Biochemist: The target is a bacterial GxxExxY protein, with this sequence: MTLVKNKNIYYPKLSYKLTGLFFKVHNELGRSMSERQYCDAFEKHLKENNVEYQREKEINKIFSNVNSRGNIPDFIIDQKIIVDFKAKRLITKEDFYQMMRYLEVANLPLGIIVNFRSHYLSPKRVINPKFHSSNSGNYS

The starting minibinder is: MTLLEQVKALIAELNDEETGAMTQVELLDEMRPLLKQMKAEGVSEEDIAEVHRLMRKAQKRIVEKFSEEFKAMQ

This is the structural model for those sequences.
Amino acid sequence: MTLVKNKNIYYPKLSYKLTGLFFKVHNELGRSMSERQYCDAFEKHLKENNVEYQREKEINKIFSNVNSRGNIPDFIIDQKIIVDFKAKRLITKEDFYQMMRYLEVANLPLGIIVNFRSHYLSPKRVINPKFHSSNSGNYS
Amino acid sequence: MTLLEQVKALIAELNDEETGAMTQVELLDEMRPLLKQMKAEGVSEEDIAEVHRLMRKAQKRIVEKFSEEFKAMQ
């Protein structure tokens, strides 16, 4: 019975830190900028906070056991969390499906979709139901 | 609990100095659909605008809360 909430909470400290940075970017830039501008500002904060990341790189170039091509998320943080930014009126089901595909291809447990066009920032967590860990993971 | 009472309670918790950053994020998420409901139920534009003002004010302060709480987690 330990499969409840605690096993479904992946990288809570890292996720918490990223959430703070999303809000910081939103406060700094407001809601009327481009996706690229939000990505640039977020990257600056990742660097300032010494957070390891890959930006706009194919998943198969990051994980050696992945052969699939065309999967280019905005960010992969510390090889643990995939982050995609949007600057549009509404996040769609297609955005969630794209994140699910990234997570499955990379075999990562957690993605976050952030739409900066919203008045009130609401980062959306996406959990990979097919995630399997070869490491018997500690996901702190 | 009436809609107005519910919204006032959420705003009070949102602005409470003891409320943590993630709780504030969750409160903001909970309040978003209530804004639509307030408009549909004919709540005055002045009251709706005041709720928006308080929500935006809280969101701007949320970054400071994250920074404080993250340092405590180190």

Structural biologist: Every structure and binding effect we discuss is predicted by computation rather than measured.

Biochemist: The first step changes the binder's valine 25 to histidine and leucine 35 to glutamine. What do the original residues touch?

Structural biologist: Val25 rests against the target's Phe23, and Leu35 grazes its Tyr120. The pair is predicted to weaken binding greatly, and no reliable bound arrangement emerges. Both edits put polar groups in place of hydrocarbon near aromatic rings, which may be costly, but their effects cannot be separated.

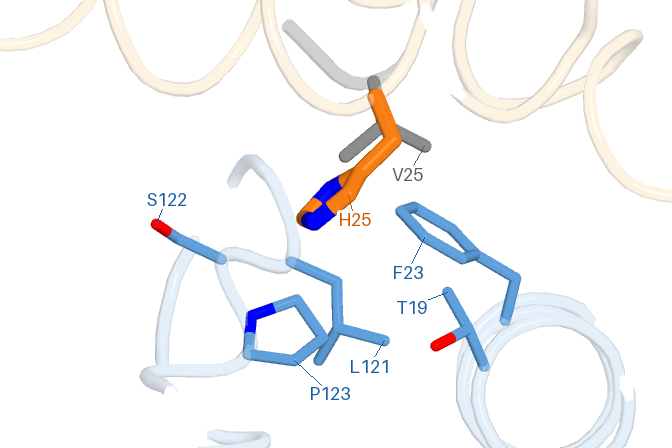
Valine 25 to histidine, with the old side chain gray, the new one orange, and target residues including Thr19, Phe23 and Leu121 blue. These views use one predicted model apiece and draw its polar contacts as dashes; only those that persist from model to model count as bonds in the text.

Biochemist: What about alanine 12 to glutamate?

Structural biologist: Ala12, in the binder's first helix, makes no lasting contact with the target. The edit is predicted to be harmless, with no real gain either. Glu12 also stays clear of the target, which probably explains the indifference. The starting design remains the parent.

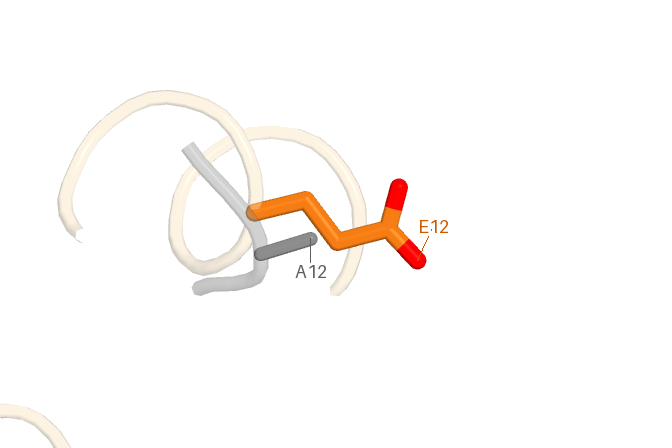
Alanine 12 to glutamate, with no target residue near enough to draw.

Biochemist: And glutamine 59 to glutamate?

Structural biologist: Gln59, in the third helix, lies against the target's Phe23 and Tyr120 and hydrogen-bonds to the backbone of its His119 and Leu121. Glutamate is predicted to be very harmful, leaving no dependable model of the complex. The shape hardly changes, so I suspect the cost of burying a negative charge among aromatic rings and backbone groups.

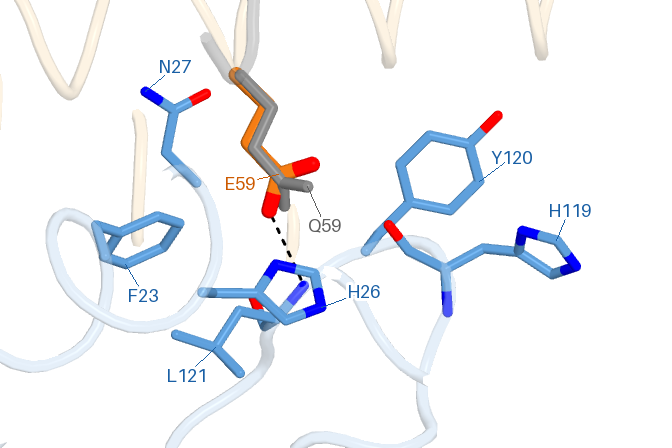
Glutamine 59 to glutamate, near the target's Phe23, His119, Tyr120 and Leu121.

Biochemist: Suppose we change glutamine 59 to isoleucine, along with glutamate 69 to tyrosine.

Structural biologist: Gln59 has the contacts I just described, while Glu69 leans on the target's Tyr16 and hydrogen-bonds to it. Binding is predicted to weaken sharply, with the binder's placement uncertain. Isoleucine branches close to the backbone and may fit poorly, or tyrosine may disrupt the pairing with Tyr16. Either edit could be responsible.

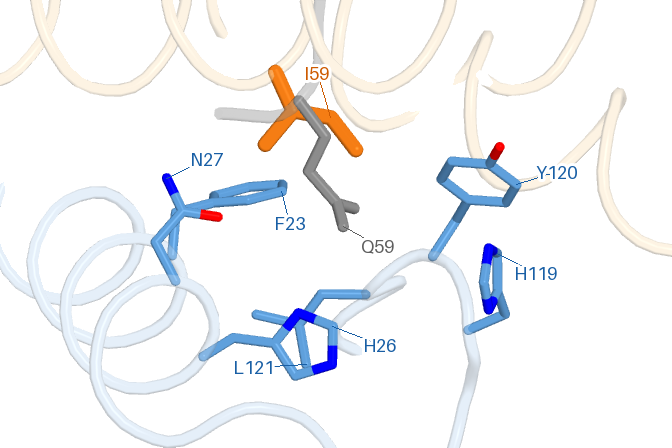
Glutamine 59 to isoleucine, near the target's Phe23, His26, Tyr120 and Leu121.

Biochemist: How does arginine 32 to tryptophan fare?

Structural biologist: Arg32, in the second helix, lies along the target's loop at Tyr120 and Ser122 and hydrogen-bonds to Ser122, though it is close to the target's similarly charged Lys124. Tryptophan is predicted to be very harmful, and no convincing complex forms. A rigid ring probably cannot follow the loop and offer a hydrogen bond as flexible arginine does.

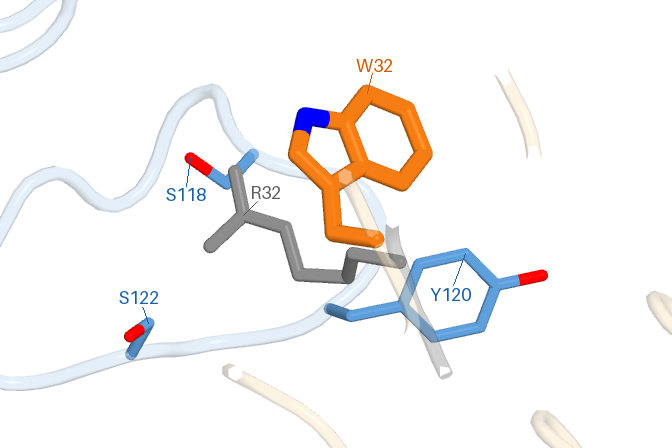
Arginine 32 to tryptophan, beside the target's Ser118, Tyr120 and Ser122.

Biochemist: Next is histidine 52 to tyrosine.

Structural biologist: His52, in the third helix, sits against the target's Tyr120 and hydrogen-bonds with it, including through backbone. The edit is predicted to weaken binding severely, with no trustworthy pose to inspect. Tyrosine is longer and lacks histidine's ring nitrogens, so it likely cannot reproduce that close polar fit.

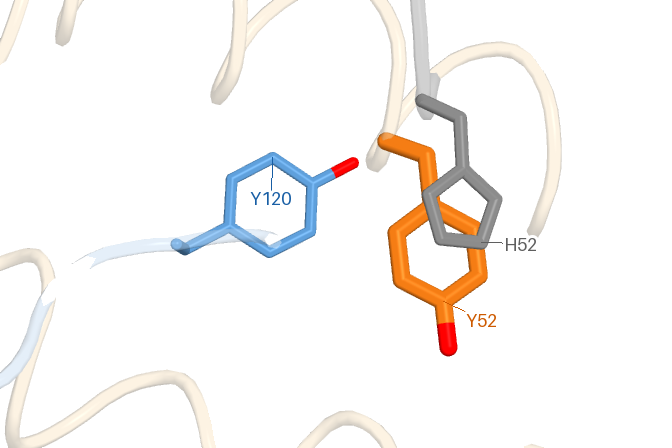
Histidine 52 to tyrosine, beside the target's Tyr120.

Biochemist: What happens with glutamine 6 to glutamate plus glutamine 24 to methionine?

Structural biologist: These binder glutamines, in the first and second helices, have no stable contact with the target. Together the edits are predicted to be helpful, and this design becomes the parent. Neither new residue engages the target, so the contacts don't explain the gain, and neither edit can be credited alone.

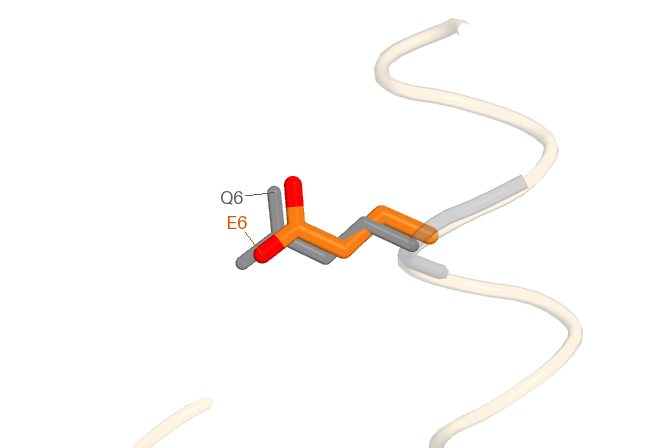
Glutamine 6 to glutamate, with no target residue within drawing range.

Biochemist: On that parent, what does arginine 32 to tyrosine do?

Structural biologist: Arg32 still touches the target's Tyr120 and Ser122, hydrogen-bonding to the serine, with Lys124 nearby. Tyrosine is predicted to be harmful, so the parent stays. Tyr32 keeps contact with Tyr120 and removes the like-charge pairing, but loses Ser122. Taken with tryptophan, this suggests that reach and hydrogen bonding matter more here than relieving repulsion.

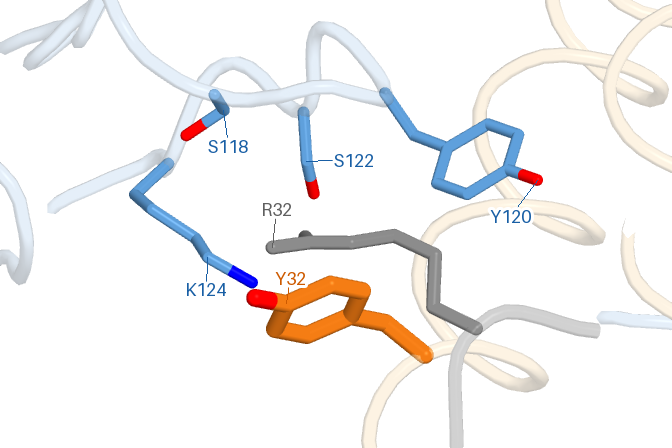
Arginine 32 to tyrosine, near the target's Tyr120, Ser122 and Lys124.

Biochemist: And valine 43 to alanine?

Structural biologist: Val43 sits in the loop between the binder's second and third helices, without steady target contact. The edit is predicted to strengthen binding greatly and is carried forward. Ala43 makes no steady contact either, yet the interface shifts. The binder's Arg32 moves its hydrogen bond from the target's Ser122 to the Tyr120 backbone, and Gln59 trades the target's His119 backbone for His26. The binder's Phe70 gains the target's Gly20, while Val63 loses the target's Lys24. Perhaps a smaller loop residue lets the helices settle differently, though the contacts don't establish why.

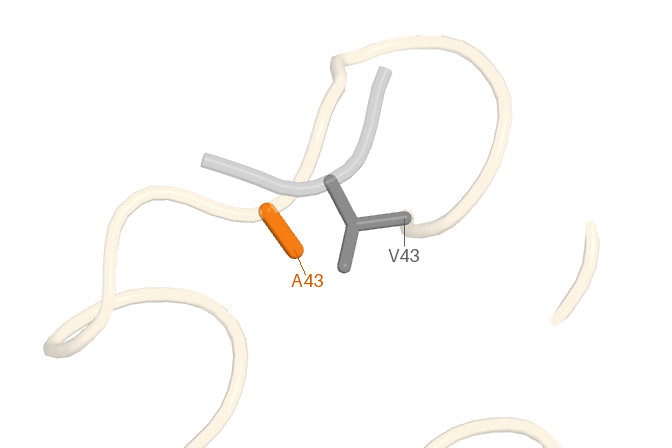
Valine 43 to alanine, with no target residue close enough to show.

Biochemist: What about glutamine 59 to methionine?

Structural biologist: In this parent, Gln59 touches the target's Phe23 and Tyr120 and hydrogen-bonds to its His26 and the Leu121 backbone. Methionine is predicted to strengthen binding, giving a new parent. Met59 gives up the hydrogen bonds but nestles against Phe23, His26, Tyr120 and Leu121. The site seems to suit a neutral, unbranched, flexible side chain. That fits glutamine and methionine, whereas glutamate is charged and isoleucine, seen only with another edit, is branched.

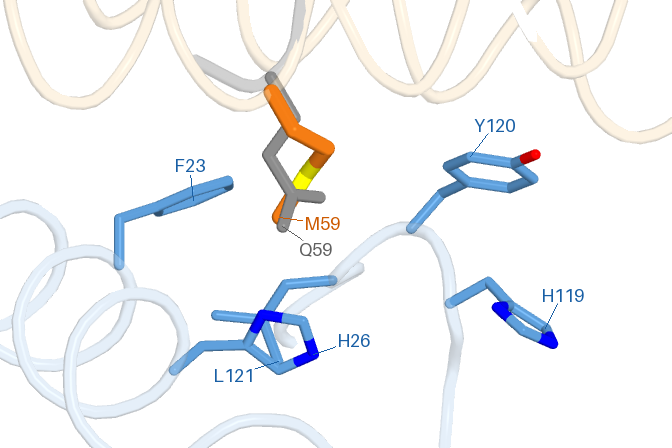
Glutamine 59 to methionine, among the target's Phe23, His26, Tyr120 and Leu121.

Biochemist: Now take aspartate 29 to glutamate with leucine 35 to glutamine.

Structural biologist: Both are in the second helix, where Asp29 hydrogen-bonds to the target's Ser122 and Leu35 brushes its Tyr120. The combination is predicted to be very harmful. Glu29 and Gln35 preserve those contacts, but the binder's Leu28 comes off Tyr120, and His52 loses its backbone hydrogen bond to that tyrosine. The fit around Tyr120 seems to loosen. Gln35 appears in both this step and the first, but never alone, so its role is unproven.

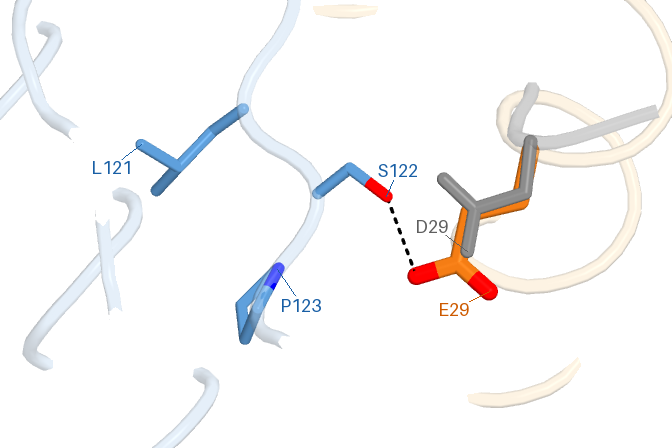
Aspartate 29 to glutamate, beside the target's Leu121, Ser122 and Pro123.

Biochemist: What does phenylalanine 66 to aspartate do?

Structural biologist: Phe66, in the third helix, covers Tyr16, Thr19 and Gly20 on a target helix. Aspartate is predicted to weaken binding drastically, and the binder finds no reliable position. Glycine has no side chain, leaving room for a ring to lie close. A short, charged residue probably leaves that space empty and is costly to remove from water.

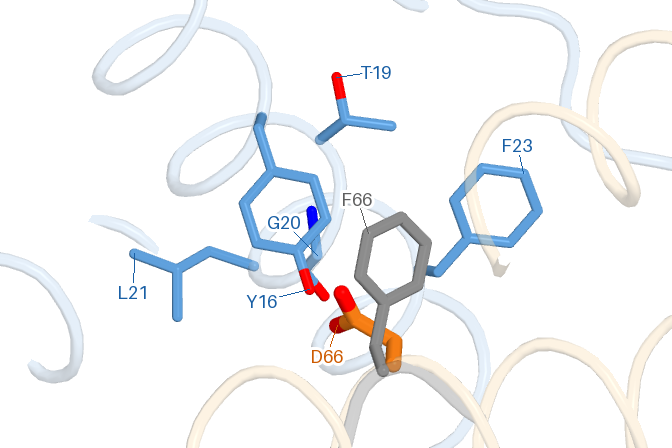
Phenylalanine 66 to aspartate, overlaid on the parent's pose near the target's Tyr16, Thr19 and Gly20.

Biochemist: And methionine 55 to isoleucine?

Structural biologist: Met55, also in the third helix, presses on the target's Tyr120. The swap is predicted to be very harmful. Ile55 still touches Tyr120, and the binder's Leu28 gains the target's Phe23. However, Arg32 no longer rests on the target's Ser122, and His52 loses its backbone hydrogen bond to Tyr120. Branching may nudge the target's loop out of position, so being hydrophobic is apparently not enough.

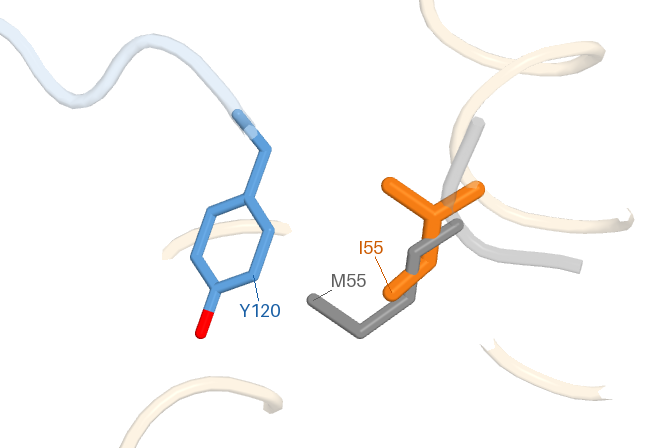
Methionine 55 to isoleucine, beside the target's Tyr120.

Biochemist: How about histidine 52 to tryptophan?

Structural biologist: The parent's His52 retains its packing and hydrogen bonds with the target's Tyr120. Tryptophan is predicted to weaken binding greatly, with no credible complex. As with tyrosine, a larger ring seems unable to match histidine's compact shape and bonding geometry.

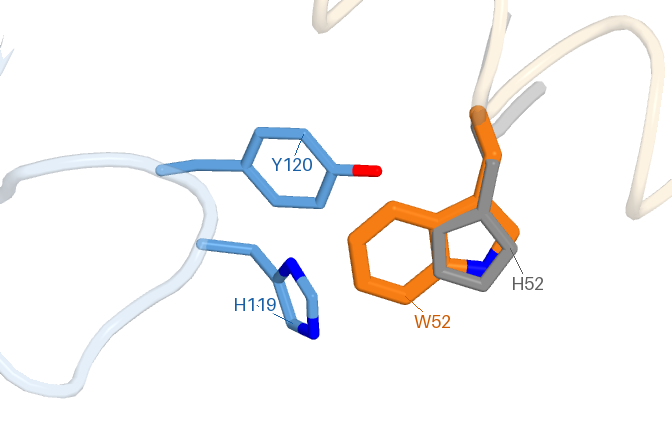
Histidine 52 to tryptophan, overlaid on the parent's pose near the target's His119 and Tyr120.

Biochemist: What follows from arginine 56 to serine with phenylalanine 70 to valine?

Structural biologist: Both are in the third helix. Arg56 only skims the target's Tyr120 in this parent, while Phe70 spreads across its Tyr16, Lys17 and Gly20. Together the edits are predicted to be very harmful. Ser56 lightly touches His119 and Tyr120, and Val70 just reaches Tyr16. Losing the ring's broad coverage is the likelier cause, although serine could contribute.

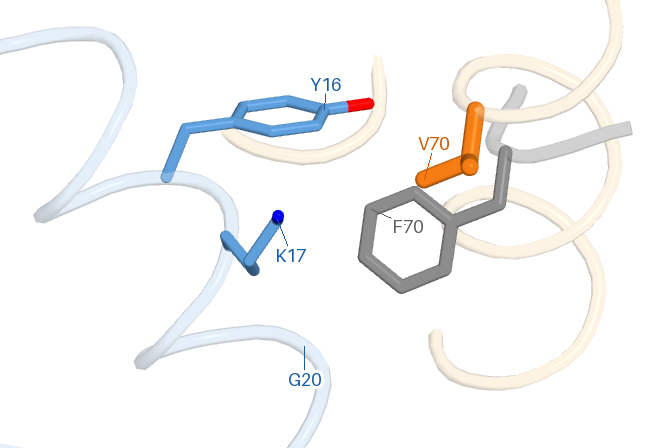
Phenylalanine 70 to valine, near the target's Tyr16, Lys17 and Gly20.

Biochemist: And isoleucine 62 to tryptophan?

Structural biologist: Ile62, in the third helix, rests on the target's Phe23. Binding is predicted to weaken markedly, and the bound arrangement becomes uncertain. The binder's Val25, Met59 and Val63 also meet Phe23, so there is probably little room for tryptophan.

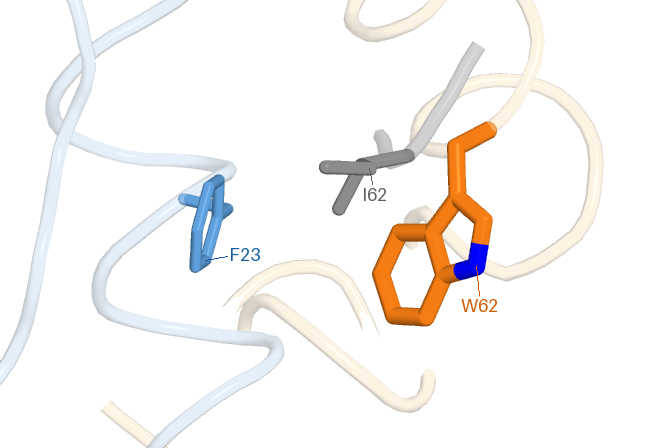
Isoleucine 62 to tryptophan, overlaid on the parent's pose beside the target's Phe23.

Biochemist: What about glutamate 30 to proline with glutamate 69 to arginine?

Structural biologist: The parent's Glu30 forms a salt bridge with the target's Lys5, and Glu69 hydrogen-bonds to its Tyr16. The pair is predicted to be very harmful, yielding no dependable pose. Proline cannot make the salt bridge and may kink the second helix, while arginine reverses the charge next to Tyr16. We cannot tell which matters more.

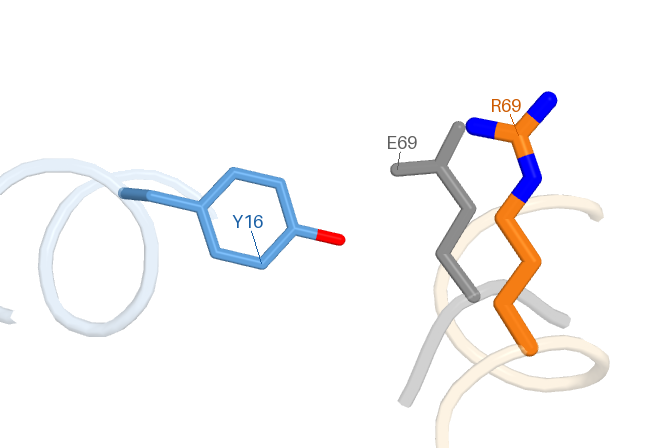
Glutamate 69 to arginine, overlaid on the parent's pose beside the target's Tyr16.

Biochemist: Which design comes out best overall?

Structural biologist: The one carrying glutamine 6 to glutamate, glutamine 24 to methionine, valine 43 to alanine and glutamine 59 to methionine. It is predicted to bind far more strongly than the starting design, with a confidently modelled interface. Its sequence is: MTLLEEVKALIAELNDEETGAMTMVELLDEMRPLLKQMKAEGASEEDIAEVHRLMRKAMKRIVEKFSEEFKAMQ

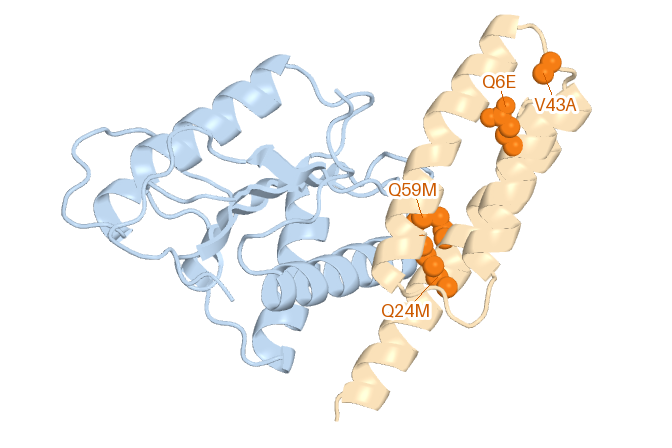
The final complex, with the target pale blue, the binder pale orange and the side chains that differ from the start as orange spheres.

Biochemist: So what does this target want from a binder?

Structural biologist: The predictions favor hydrophobic cover along the target's helix. The binder's Phe66 and Phe70 lay rings over the Tyr16 and Gly20 patch, with Met22 alongside. Compact Val25, Ile62 and Val63 surround the target's Phe23, and neutral, flexible Met59 links that patch to the target's loop.

In that loop, Tyr120 is best met by the binder's Leu28, an unbranched Met55, a compact, hydrogen-bonding His52 and a long, polar Arg32. The binder's Asp29, Glu30 and Glu69 supply polar contacts to the target's Ser122, Lys5 and Tyr16, respectively, though their individual worth is untested. Positions away from the interface can matter too, as with alanine at 43.

The predictions disfavor negative charge at binder positions 59 and 66, large aromatic replacements at 32, 52 and 62, and branching at 55. Shrinking Phe70, making Val25 or Leu35 polar, and putting proline at 30 also look risky, though each appears only alongside another edit.